A binder to this site on a type II toxin-antitoxin VapC family toxin from a Candidatus Woesearchaeota archaeon faces a mixed chemical surface. Glutamates, an arginine and polar amides lie among aliphatic and aromatic side chains, mostly on helices. Covering the nonpolar patches displaces water from the neighbouring charges, which then need partners of their own. The binder is a 115-residue nanobody (VHH). All structures and outcomes here are computed, and none rests on a binding measurement.

Target sequence: MNEYFFDTFALVEINRGNPSYLKYKTSKFVTTLLNLMEFYNVLLREFDLVRSSSEFDFYLGGCVEITPEVIKEAVEFRIRINRNSKFRISYVDAIGYVISQALGIKFLTGDEAFRNIENVEFVK

Starting nanobody: QVQLVESGGGLVQAGGSLRLSCAASGFTVSSYLMAWYRQAPGKEREWVAAIFSQRDTTKYADSVKGRFTISRDNAKNTVYLQMNSLKPEDTAVYYCYVLADRTYWGQGTQVTVSA

Structure prediction before any mutation:
Amino acid sequence: MNEYFFDTFALVEINRGNPSYLKYKTSKFVTTLLNLMEFYNVLLREFDLVRSSSEFDFYLGGCVEITPEVIKEAVEFRIRINRNSKFRISYVDAIGYVISQALGIKFLTGDEAFRNIENVEFVK
Amino acid sequence: QVQLVESGGGLVQAGGSLRLSCAASGFTVSSYLMAWYRQAPGKEREWVAAIFSQRDTTKYADSVKGRFTISRDNAKNTVYLQMNSLKPEDTAVYYCYVLADRTYWGQGTQVTVSA
């Protein structure tokens, strides 16, 4: 069974029941508390506090630590990629992508900035 | 121009050791996340080990943990994979990888482990 890094886009689409994401609902996954922070912001626009908290808590078991080494690598990567692209990736995206590369798993996203980046599972 | 050239592969008996080298040009190995991947016949490329640009922090796939060591020599601008206690299932083409403004790969070196 394949393992994926769920970025915020993926978390949102899985929660909304996007058919393209159905097979990832049962996948092994990792994410970070920063992705869950962004996800919770979306949940609060759609649900009450009880349900939003419950949906947030469902993904806690997949959170991996954001180490100083990951942060430094991610910020340096973000600077490099943003110089060479019309798309700007966020700090949260860069952290997630670097974690995925350091763990040898695919980065699951539908963000256009990642469409042509290697080791990305691009799904809309 | 970024270039990665792997060497050190070969035929080795199970239980033996090999050291793979990845000579880099066009960038400094100490400044980037680097990794080794491998691809066995009929299988997808699989991640083996990674080394961060900072403090030489390393990560390993469970299948190789305790047997393989990734390292680098900044003076030679080279990354290594020391492979000990080799098993037939370690047979694959081994690829060097760097994460810069995008991913870059070497051409690979064959490792064959006989029973």

Numbering is sequential along each chain and follows no antibody scheme. Mutations always refer to the binder, and each candidate is built from, and compared with, the best design so far.

## Candidate 1: Ser53Tyr/Arg55His

In CDR2, Ser53 hydrogen-bonds to target Glu73 through both backbone and side chain, while Arg55 grazes target Glu69. After Ser53Tyr/Arg55His, predicted affinity is far lower. No reliable binding pose emerges. A bulky ring may not fit where serine meets the carboxylate, although the two mutations cannot be separated.

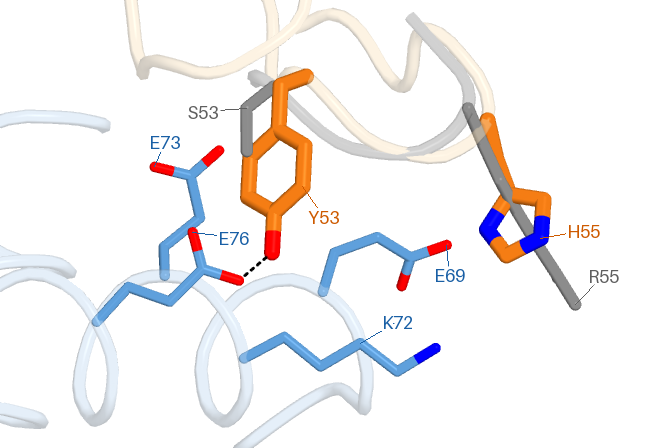
Ser53Tyr/Arg55His near target Glu69, Lys72, Glu73 and Glu76, with old side chains gray, new ones orange and target residues blue. The close-ups each come from a single predicted structure, whose polar contacts are dashed; only those that persist from model to model count as bonds in the text.

## Candidate 2: Gln54Arg

Gln54 in CDR2 rests against target Lys72. The computed binding call for Gln54Arg is a loss. Arginine leaves Lys72 and forms a salt bridge with target Glu76. The cost of desolvating the charges, or the nearby positive lysine, may offset that pairing.

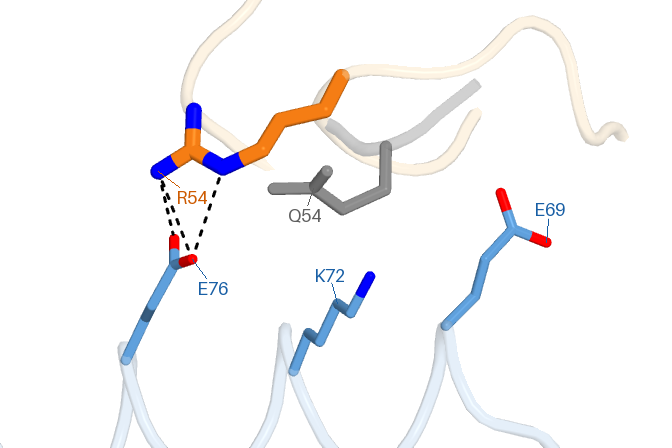
Gln54Arg with target Glu69, Lys72 and Glu76.

## Candidate 3: Leu33Phe/Gln54Arg/Arg55Gly

Leu33 in CDR1 contacts target Glu73 and Ala102, with a backbone hydrogen bond to the former. Gln54 meets target Lys72, and Arg55 skims target Glu69. This variant does essentially nothing to predicted binding.

Phe33 keeps the leucine's contacts and adds target Gln101, Arg54 reaches both Lys72 and Glu76, and Gly55 has no stable partner. Gains elsewhere, including a bond from binder Tyr37 to target Asn119, appear to balance losses at binder Trp47, Leu99 and Thr103.

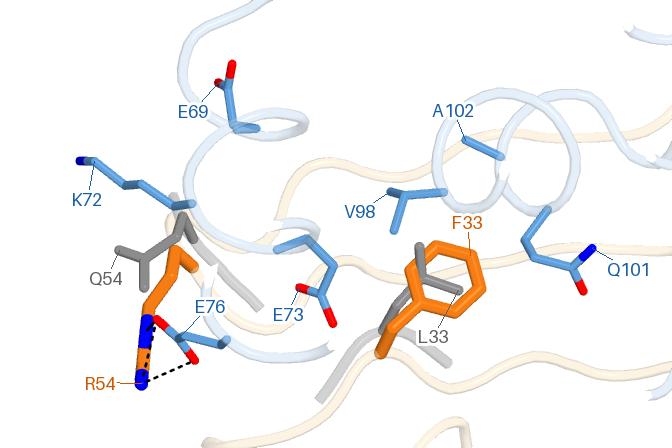
Leu33Phe and Gln54Arg with target residues including Lys72, Glu73, Glu76, Gln101 and Ala102.

## Candidate 4: Gln54Arg/Ala100Met

Gln54 touches target Lys72, and the backbone of Ala100 in CDR3 hydrogen-bonds to target Arg80. Modelled binding under Gln54Arg/Ala100Met is preserved. Arg54 pairs with target Glu76, Met100 retains the backbone bond, and binder Asp101 now meets Arg80. Since Gln54Arg alone is unfavorable, methionine probably compensates for it. The starting design remains the best so far.

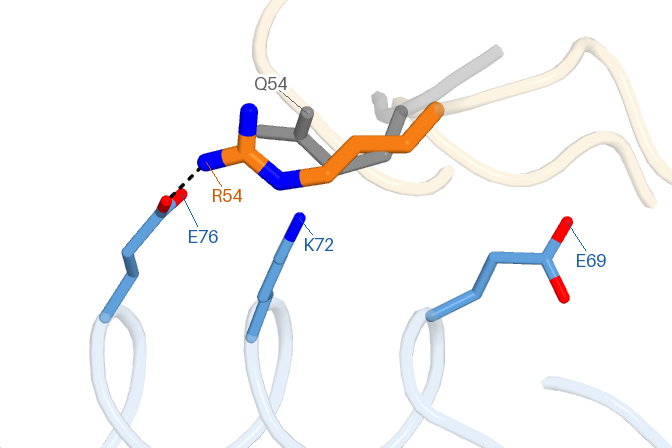
Gln54Arg beside target Glu69, Lys72 and Glu76.

## Candidate 5: Arg55Phe/Leu99Met

Arg55 has only marginal contact with target Glu69. Leu99 in CDR3 lies against target Phe77, Tyr97 and Gln101, and its backbone bonds to target Arg80. If tested, this variant is expected to come out far behind the best design so far. Its placement on the target is uncertain. Disturbing the well-connected leucine is a plausible cause, but Phe55 may contribute.

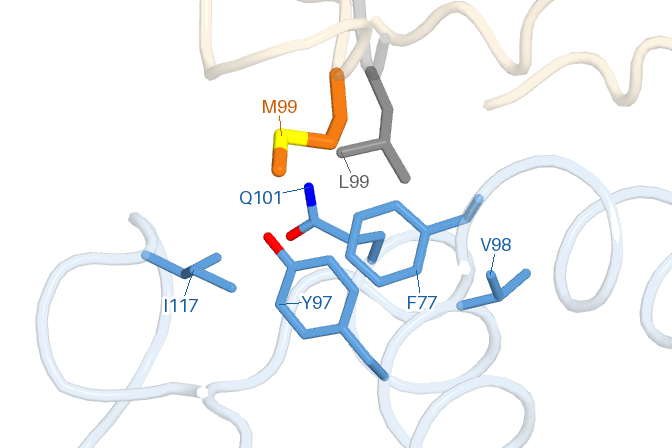
Leu99Met with target Phe77, Tyr97, Val98, Gln101 and Ile117.

## Candidate 6: Phe52Tyr

Phe52 in CDR2 covers target Glu69, Val70 and Ala102. The Phe52Tyr variant is predicted to bind much worse, and no dependable pose is found. The only addition is a hydroxyl, which may be crowded or left without a hydrogen-bond partner beside the valine and alanine.

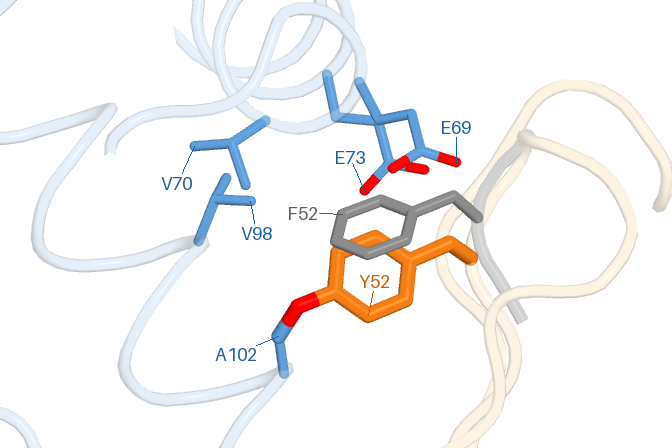
Phe52Tyr with target Glu69, Val70, Glu73, Val98 and Ala102.

## Candidate 7: Gln54Lys/Thr103Phe

Gln54 contacts target Lys72, while Thr103 in CDR3 touches and hydrogen-bonds to target Glu118. After Gln54Lys/Thr103Phe, computed affinity is much lower. The complex cannot be modelled with confidence. Repulsion between the lysines and crowding by the phenyl ring are both possible.

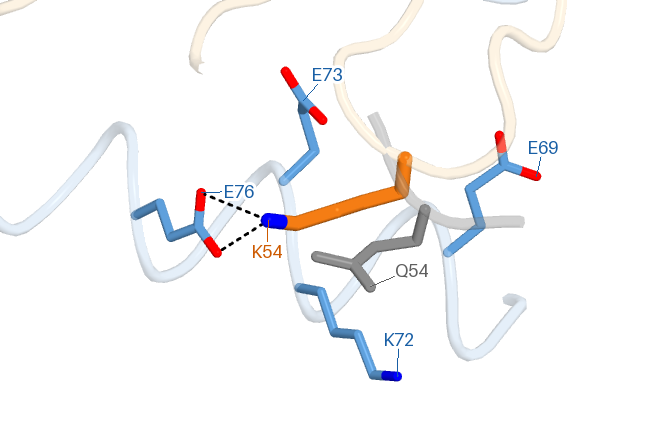
Gln54Lys with target Glu69, Lys72, Glu73 and Glu76.

## Candidate 8: Gln54Arg/Thr103Ile

The same positions change, again removing the glutamine at target Lys72 and the threonine bonded to target Glu118. The predicted binding call for Gln54Arg/Thr103Ile is a gain, and both mutations are carried forward.

Ile103 gives up the hydrogen bond but lies against both Glu118 and target Asn119. Arg54 has no persistent partner in this model. Binder Asp101 gains contact with target Arg80, and binder Trp105 loses its packing against Glu118. Comparison with Gln54Arg alone points to isoleucine as the benefit, probably because it covers more of the target loop.

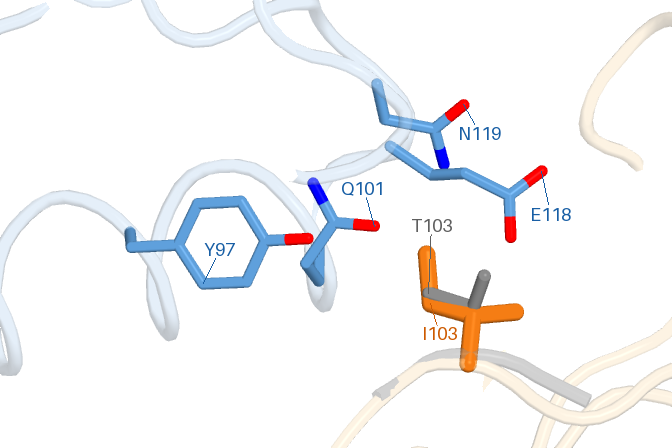
Thr103Ile with target Tyr97, Gln101, Glu118 and Asn119.

## Candidate 9: Ala100Met

Ala100 engages target Arg80 through its backbone. Ala100Met improves predicted binding and joins the best design so far. Methionine keeps that hydrogen bond and adds no target contact, so the contacts do not explain the gain. The direction agrees with candidate 4.

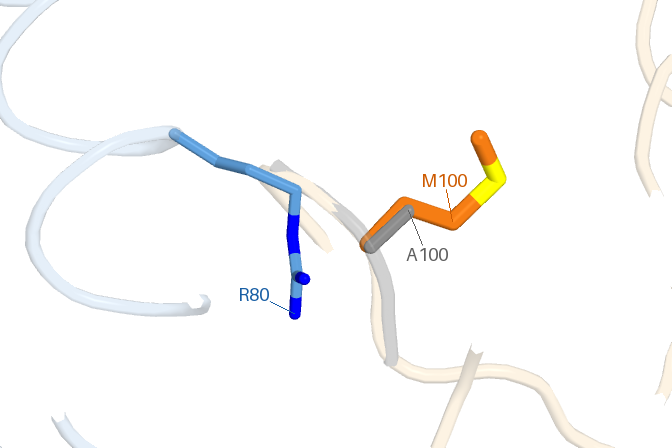
Ala100Met with target Arg80.

## Candidate 10: Tyr32Phe/Ser53Asp/Leu99Ile

Tyr32 in CDR1 leans on target Arg80, and Ser53 bonds to target Glu73. Leu99 contacts target Phe77, Tyr97, Gln101 and Arg80. Modelled binding under these mutations is severely impaired, with no trustworthy pose. Aspartate would place a negative charge next to Glu73, but any of the three changes could be responsible.

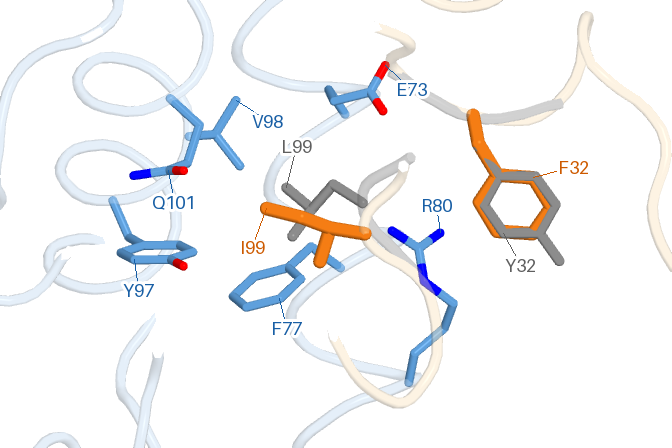
Leu99Ile and Tyr32Phe, laid onto the earlier design's pose, with target residues including Phe77, Arg80, Tyr97 and Gln101.

## Candidate 11: Ser53Lys/Arg55Gly/Ile103Pro

Ser53 bonds to target Glu73, Arg55 brushes target Glu69, and Ile103 covers target Glu118 and Asn119. If tested, this variant is predicted to fall far behind the best design so far.

Lys53 lies along target Lys72, Glu73 and Glu76 and forms a salt bridge with Glu76, but the Glu73 hydrogen bonds disappear. Gly55 has no lasting contact, Pro103 reaches only Glu118, and binder Asp101 loses a bond to target Asn84. The new charge pair apparently cannot repay these combined losses.

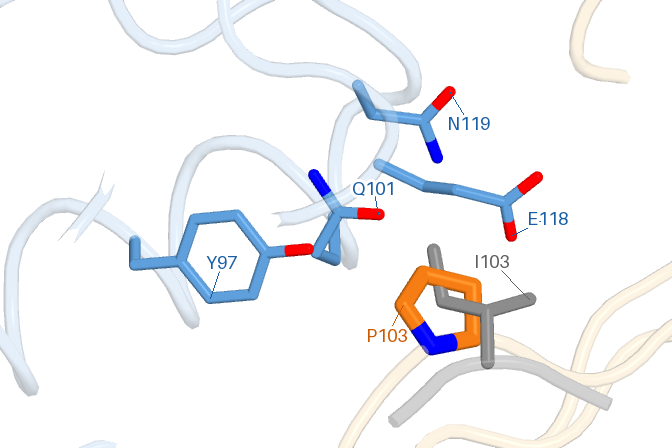
Ile103Pro with target Tyr97, Gln101, Glu118 and Asn119.

## Candidate 12: Leu99Ile

Leu99 sits against target Phe77, Tyr97 and Gln101, with its backbone bonded to target Arg80. The Leu99Ile variant is expected to bind much worse. Isoleucine keeps Phe77 and Gln101 but loses Tyr97 and the Arg80 bond. Binder Leu33 also parts from target Gln101, and binder Asp101 loses its bond to target Asn84. The two side chains are isomers, so shape is the likely issue: branching nearer the backbone may displace CDR3.

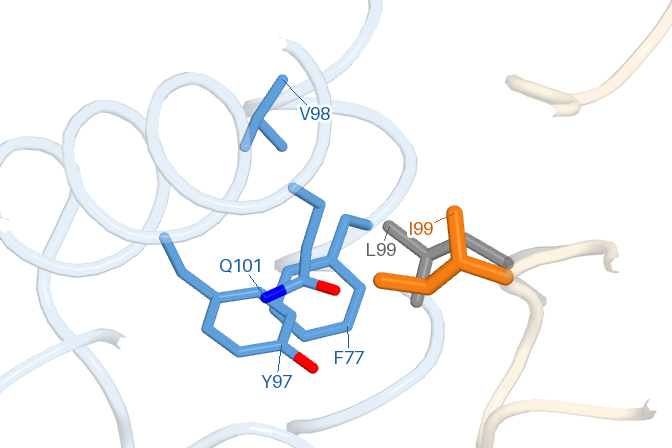
Leu99Ile with target Phe77, Tyr97, Val98 and Gln101.

## Candidate 13: Arg55Gly/Asp56Ser/Asp101Glu

In CDR2, Arg55 grazes target Glu69 and Asp56 has no regular partner. Asp101 in CDR3 touches target Arg80 and hydrogen-bonds to target Asn84. After Arg55Gly/Asp56Ser/Asp101Glu, predicted affinity is higher, and all three mutations are retained.

Glu101 rests against Arg80 and Asn84 without the hydrogen bond, while Gly55 and Ser56 make no consistent target contact. The longer acid may fit better beside the arginine, or the smaller residues may relax the CDR2 turn. Neither effect is isolated.

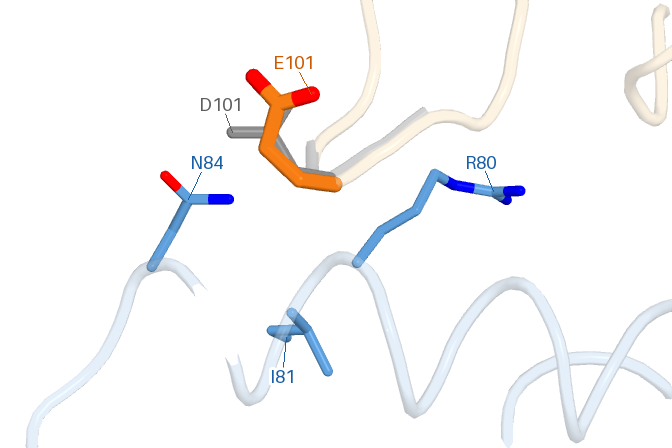
Asp101Glu with target Arg80, Ile81 and Asn84.

## Candidate 14: Arg54Pro

In the best design so far, Arg54 forms a salt bridge with target Glu76. The computed binding call for Arg54Pro is a large loss. Proline touches target Lys72 instead. Besides removing the charge pair, it restricts the backbone next to binder Ser53, which may strain the loop.

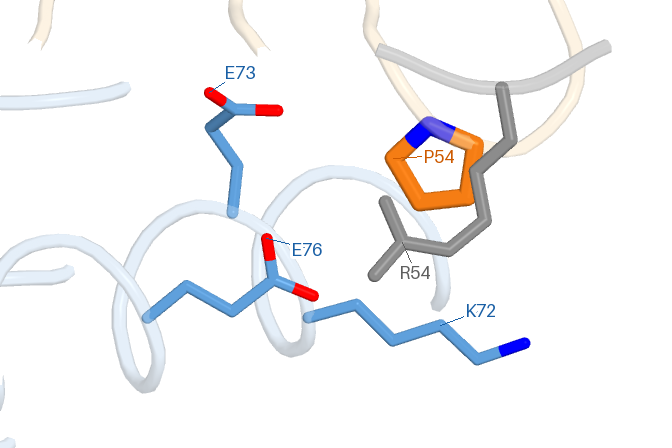
Arg54Pro with target Lys72, Glu73 and Glu76.

## Candidate 15: Lys59Ile/Glu101Thr

Lys59 in CDR2 lightly touches target Ala102 and Leu103, and Glu101 lies against target Arg80 and Asn84. This variant reduces predicted binding.

Ile59 settles against Ala102, but Thr101 only skims its surroundings. Binder Phe52, Thr57 and Ile103 gain contacts, while binder Tyr37 and Trp105 lose hydrogen bonds to target Asn119 and Glu118, respectively. A short, neutral residue may serve Arg80 poorly, though Ile59 could share the blame.

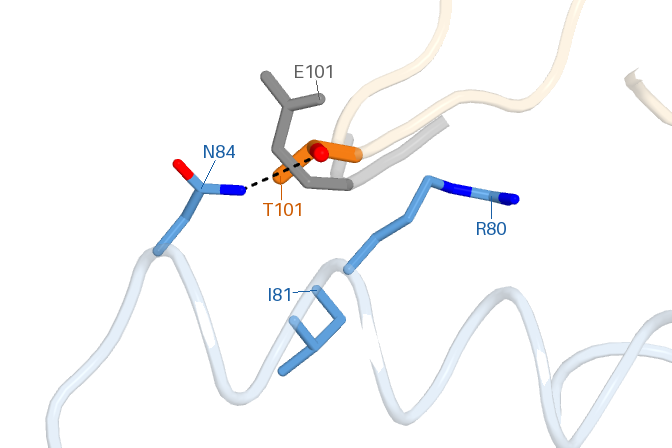
Glu101Thr with target Arg80, Ile81 and Asn84.

## Candidate 16: Arg54Thr

Arg54 pairs with target Glu76. Modelled binding under Arg54Thr is impaired. Threonine contacts target Lys72 and cannot replace the salt bridge. That bridge may be useful in this design, yet glutamine outperforms arginine in the starting one, so side-chain length and context probably matter alongside charge.

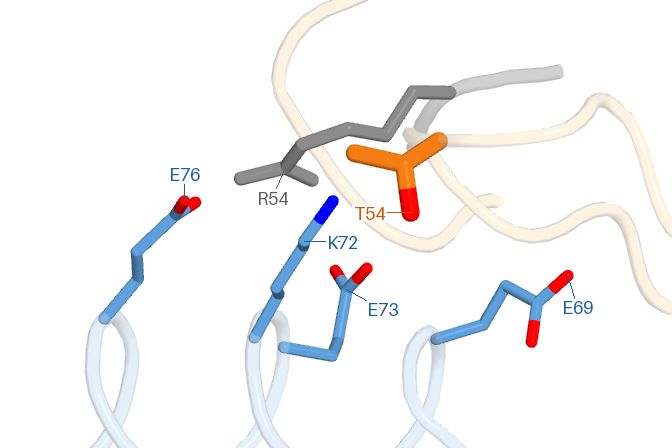
Arg54Thr with target Glu69, Lys72, Glu73 and Glu76.

## Candidate 17: Tyr32Gln/Leu99Met

Tyr32 and Leu99 both engage target Arg80, and the leucine also meets target Phe77, Tyr97 and Gln101. If tested, Tyr32Gln/Leu99Met is expected to finish far behind the best design so far.

Gln32 hydrogen-bonds to Arg80, and Met99 extends its packing to target Glu73 and Val98. However, binder residues 99 and 100 both lose their backbone bonds to Arg80, and binder Tyr37 loses its bond to target Asn119. Broader contact seems not to compensate for this lost anchoring, whichever mutation causes it.

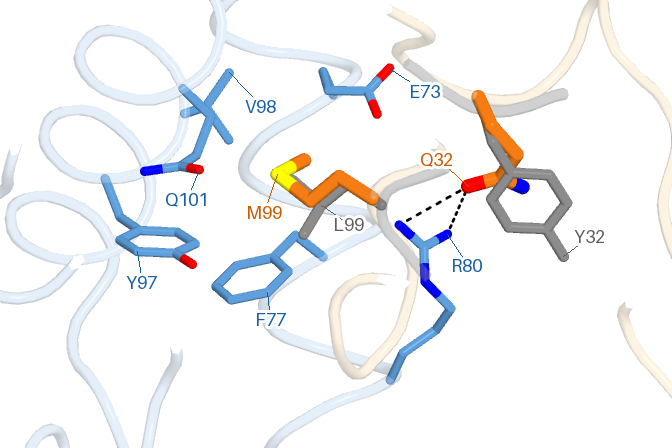
Leu99Met and Tyr32Gln with target residues including Glu73, Phe77, Arg80 and Val98.

## Candidate 18: Ile103Val

Ile103 spans target Glu118 and Asn119. The Ile103Val variant is predicted to bind worse. Valine, one carbon shorter, touches only Glu118. Threonine and proline also miss Asn119, which suggests that isoleucine's reach is what helps.

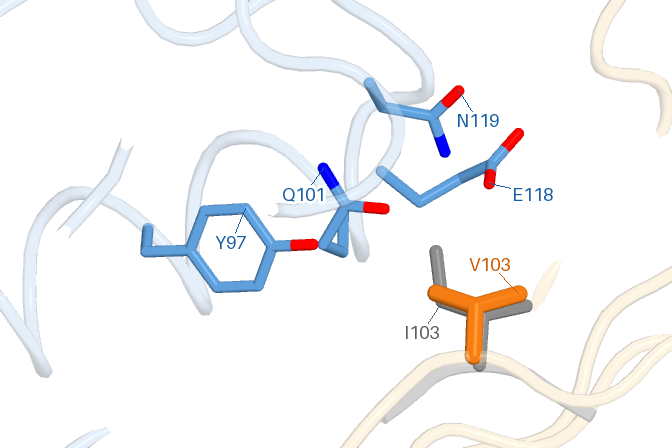
Ile103Val with target Tyr97, Gln101, Glu118 and Asn119.

## What the predictions favor

The best design overall is candidate 13, carrying Gln54Arg/Arg55Gly/Asp56Ser/Ala100Met/Asp101Glu/Thr103Ile. Its interface is modelled with confidence, and it is predicted to bind far better than the starting nanobody.

Final nanobody: QVQLVESGGGLVQAGGSLRLSCAASGFTVSSYLMAWYRQAPGKEREWVAAIFSRGSTTKYADSVKGRFTISRDNAKNTVYLQMNSLKPEDTAVYYCYVLMERIYWGQGTQVTVSA

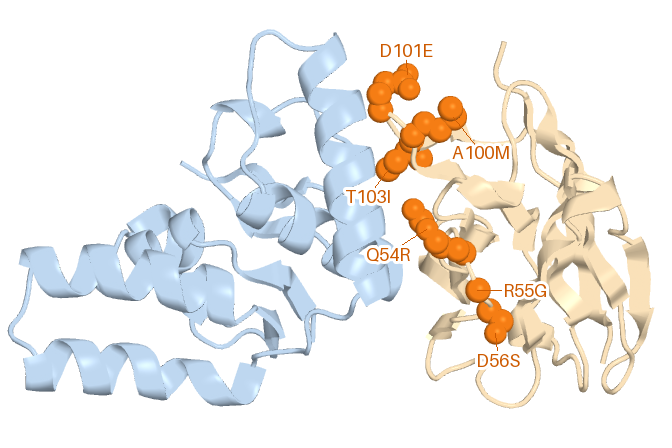
The final complex, with the target pale blue, the binder pale orange and side chains that differ from the start as orange spheres.

The predictions favor closely fitted nonpolar side chains on the target helices. Binder Phe52 covers target Val70 and Ala102, supported at Ala102 by binder Leu33, Ala50 and Trp47. Binder Leu99 fits against target Phe77, Tyr97 and Gln101. On the target's Glu118–Asn119 loop, binder position 103 favors isoleucine, an aliphatic residue long enough to reach both.

Polar anchors surround this packing. Target Glu73 bonds to the small binder Ser53 and the Leu33 backbone. Target Arg80 is held by the backbones of binder Leu99 and Met100, with Tyr32 and Glu101 alongside. Binder Thr57, Tyr97, Trp105 and Tyr37 hydrogen-bond to target Glu69, Gln101, Glu118 and Asn119, respectively. Methionine is favored over alanine at binder position 100 for reasons the contacts leave open, and the value of arginine at 54 depends on context.

The predictions argue against tyrosine at binder position 52, isoleucine at 99, valine at 103, and proline or threonine at 54. Replacing Ser53, or putting methionine at 99, also fares badly, though only in combination with other mutations. Above all, they disfavor trading the hydrogen bonds to target Glu73 and Arg80 for an extra salt bridge or wider packing.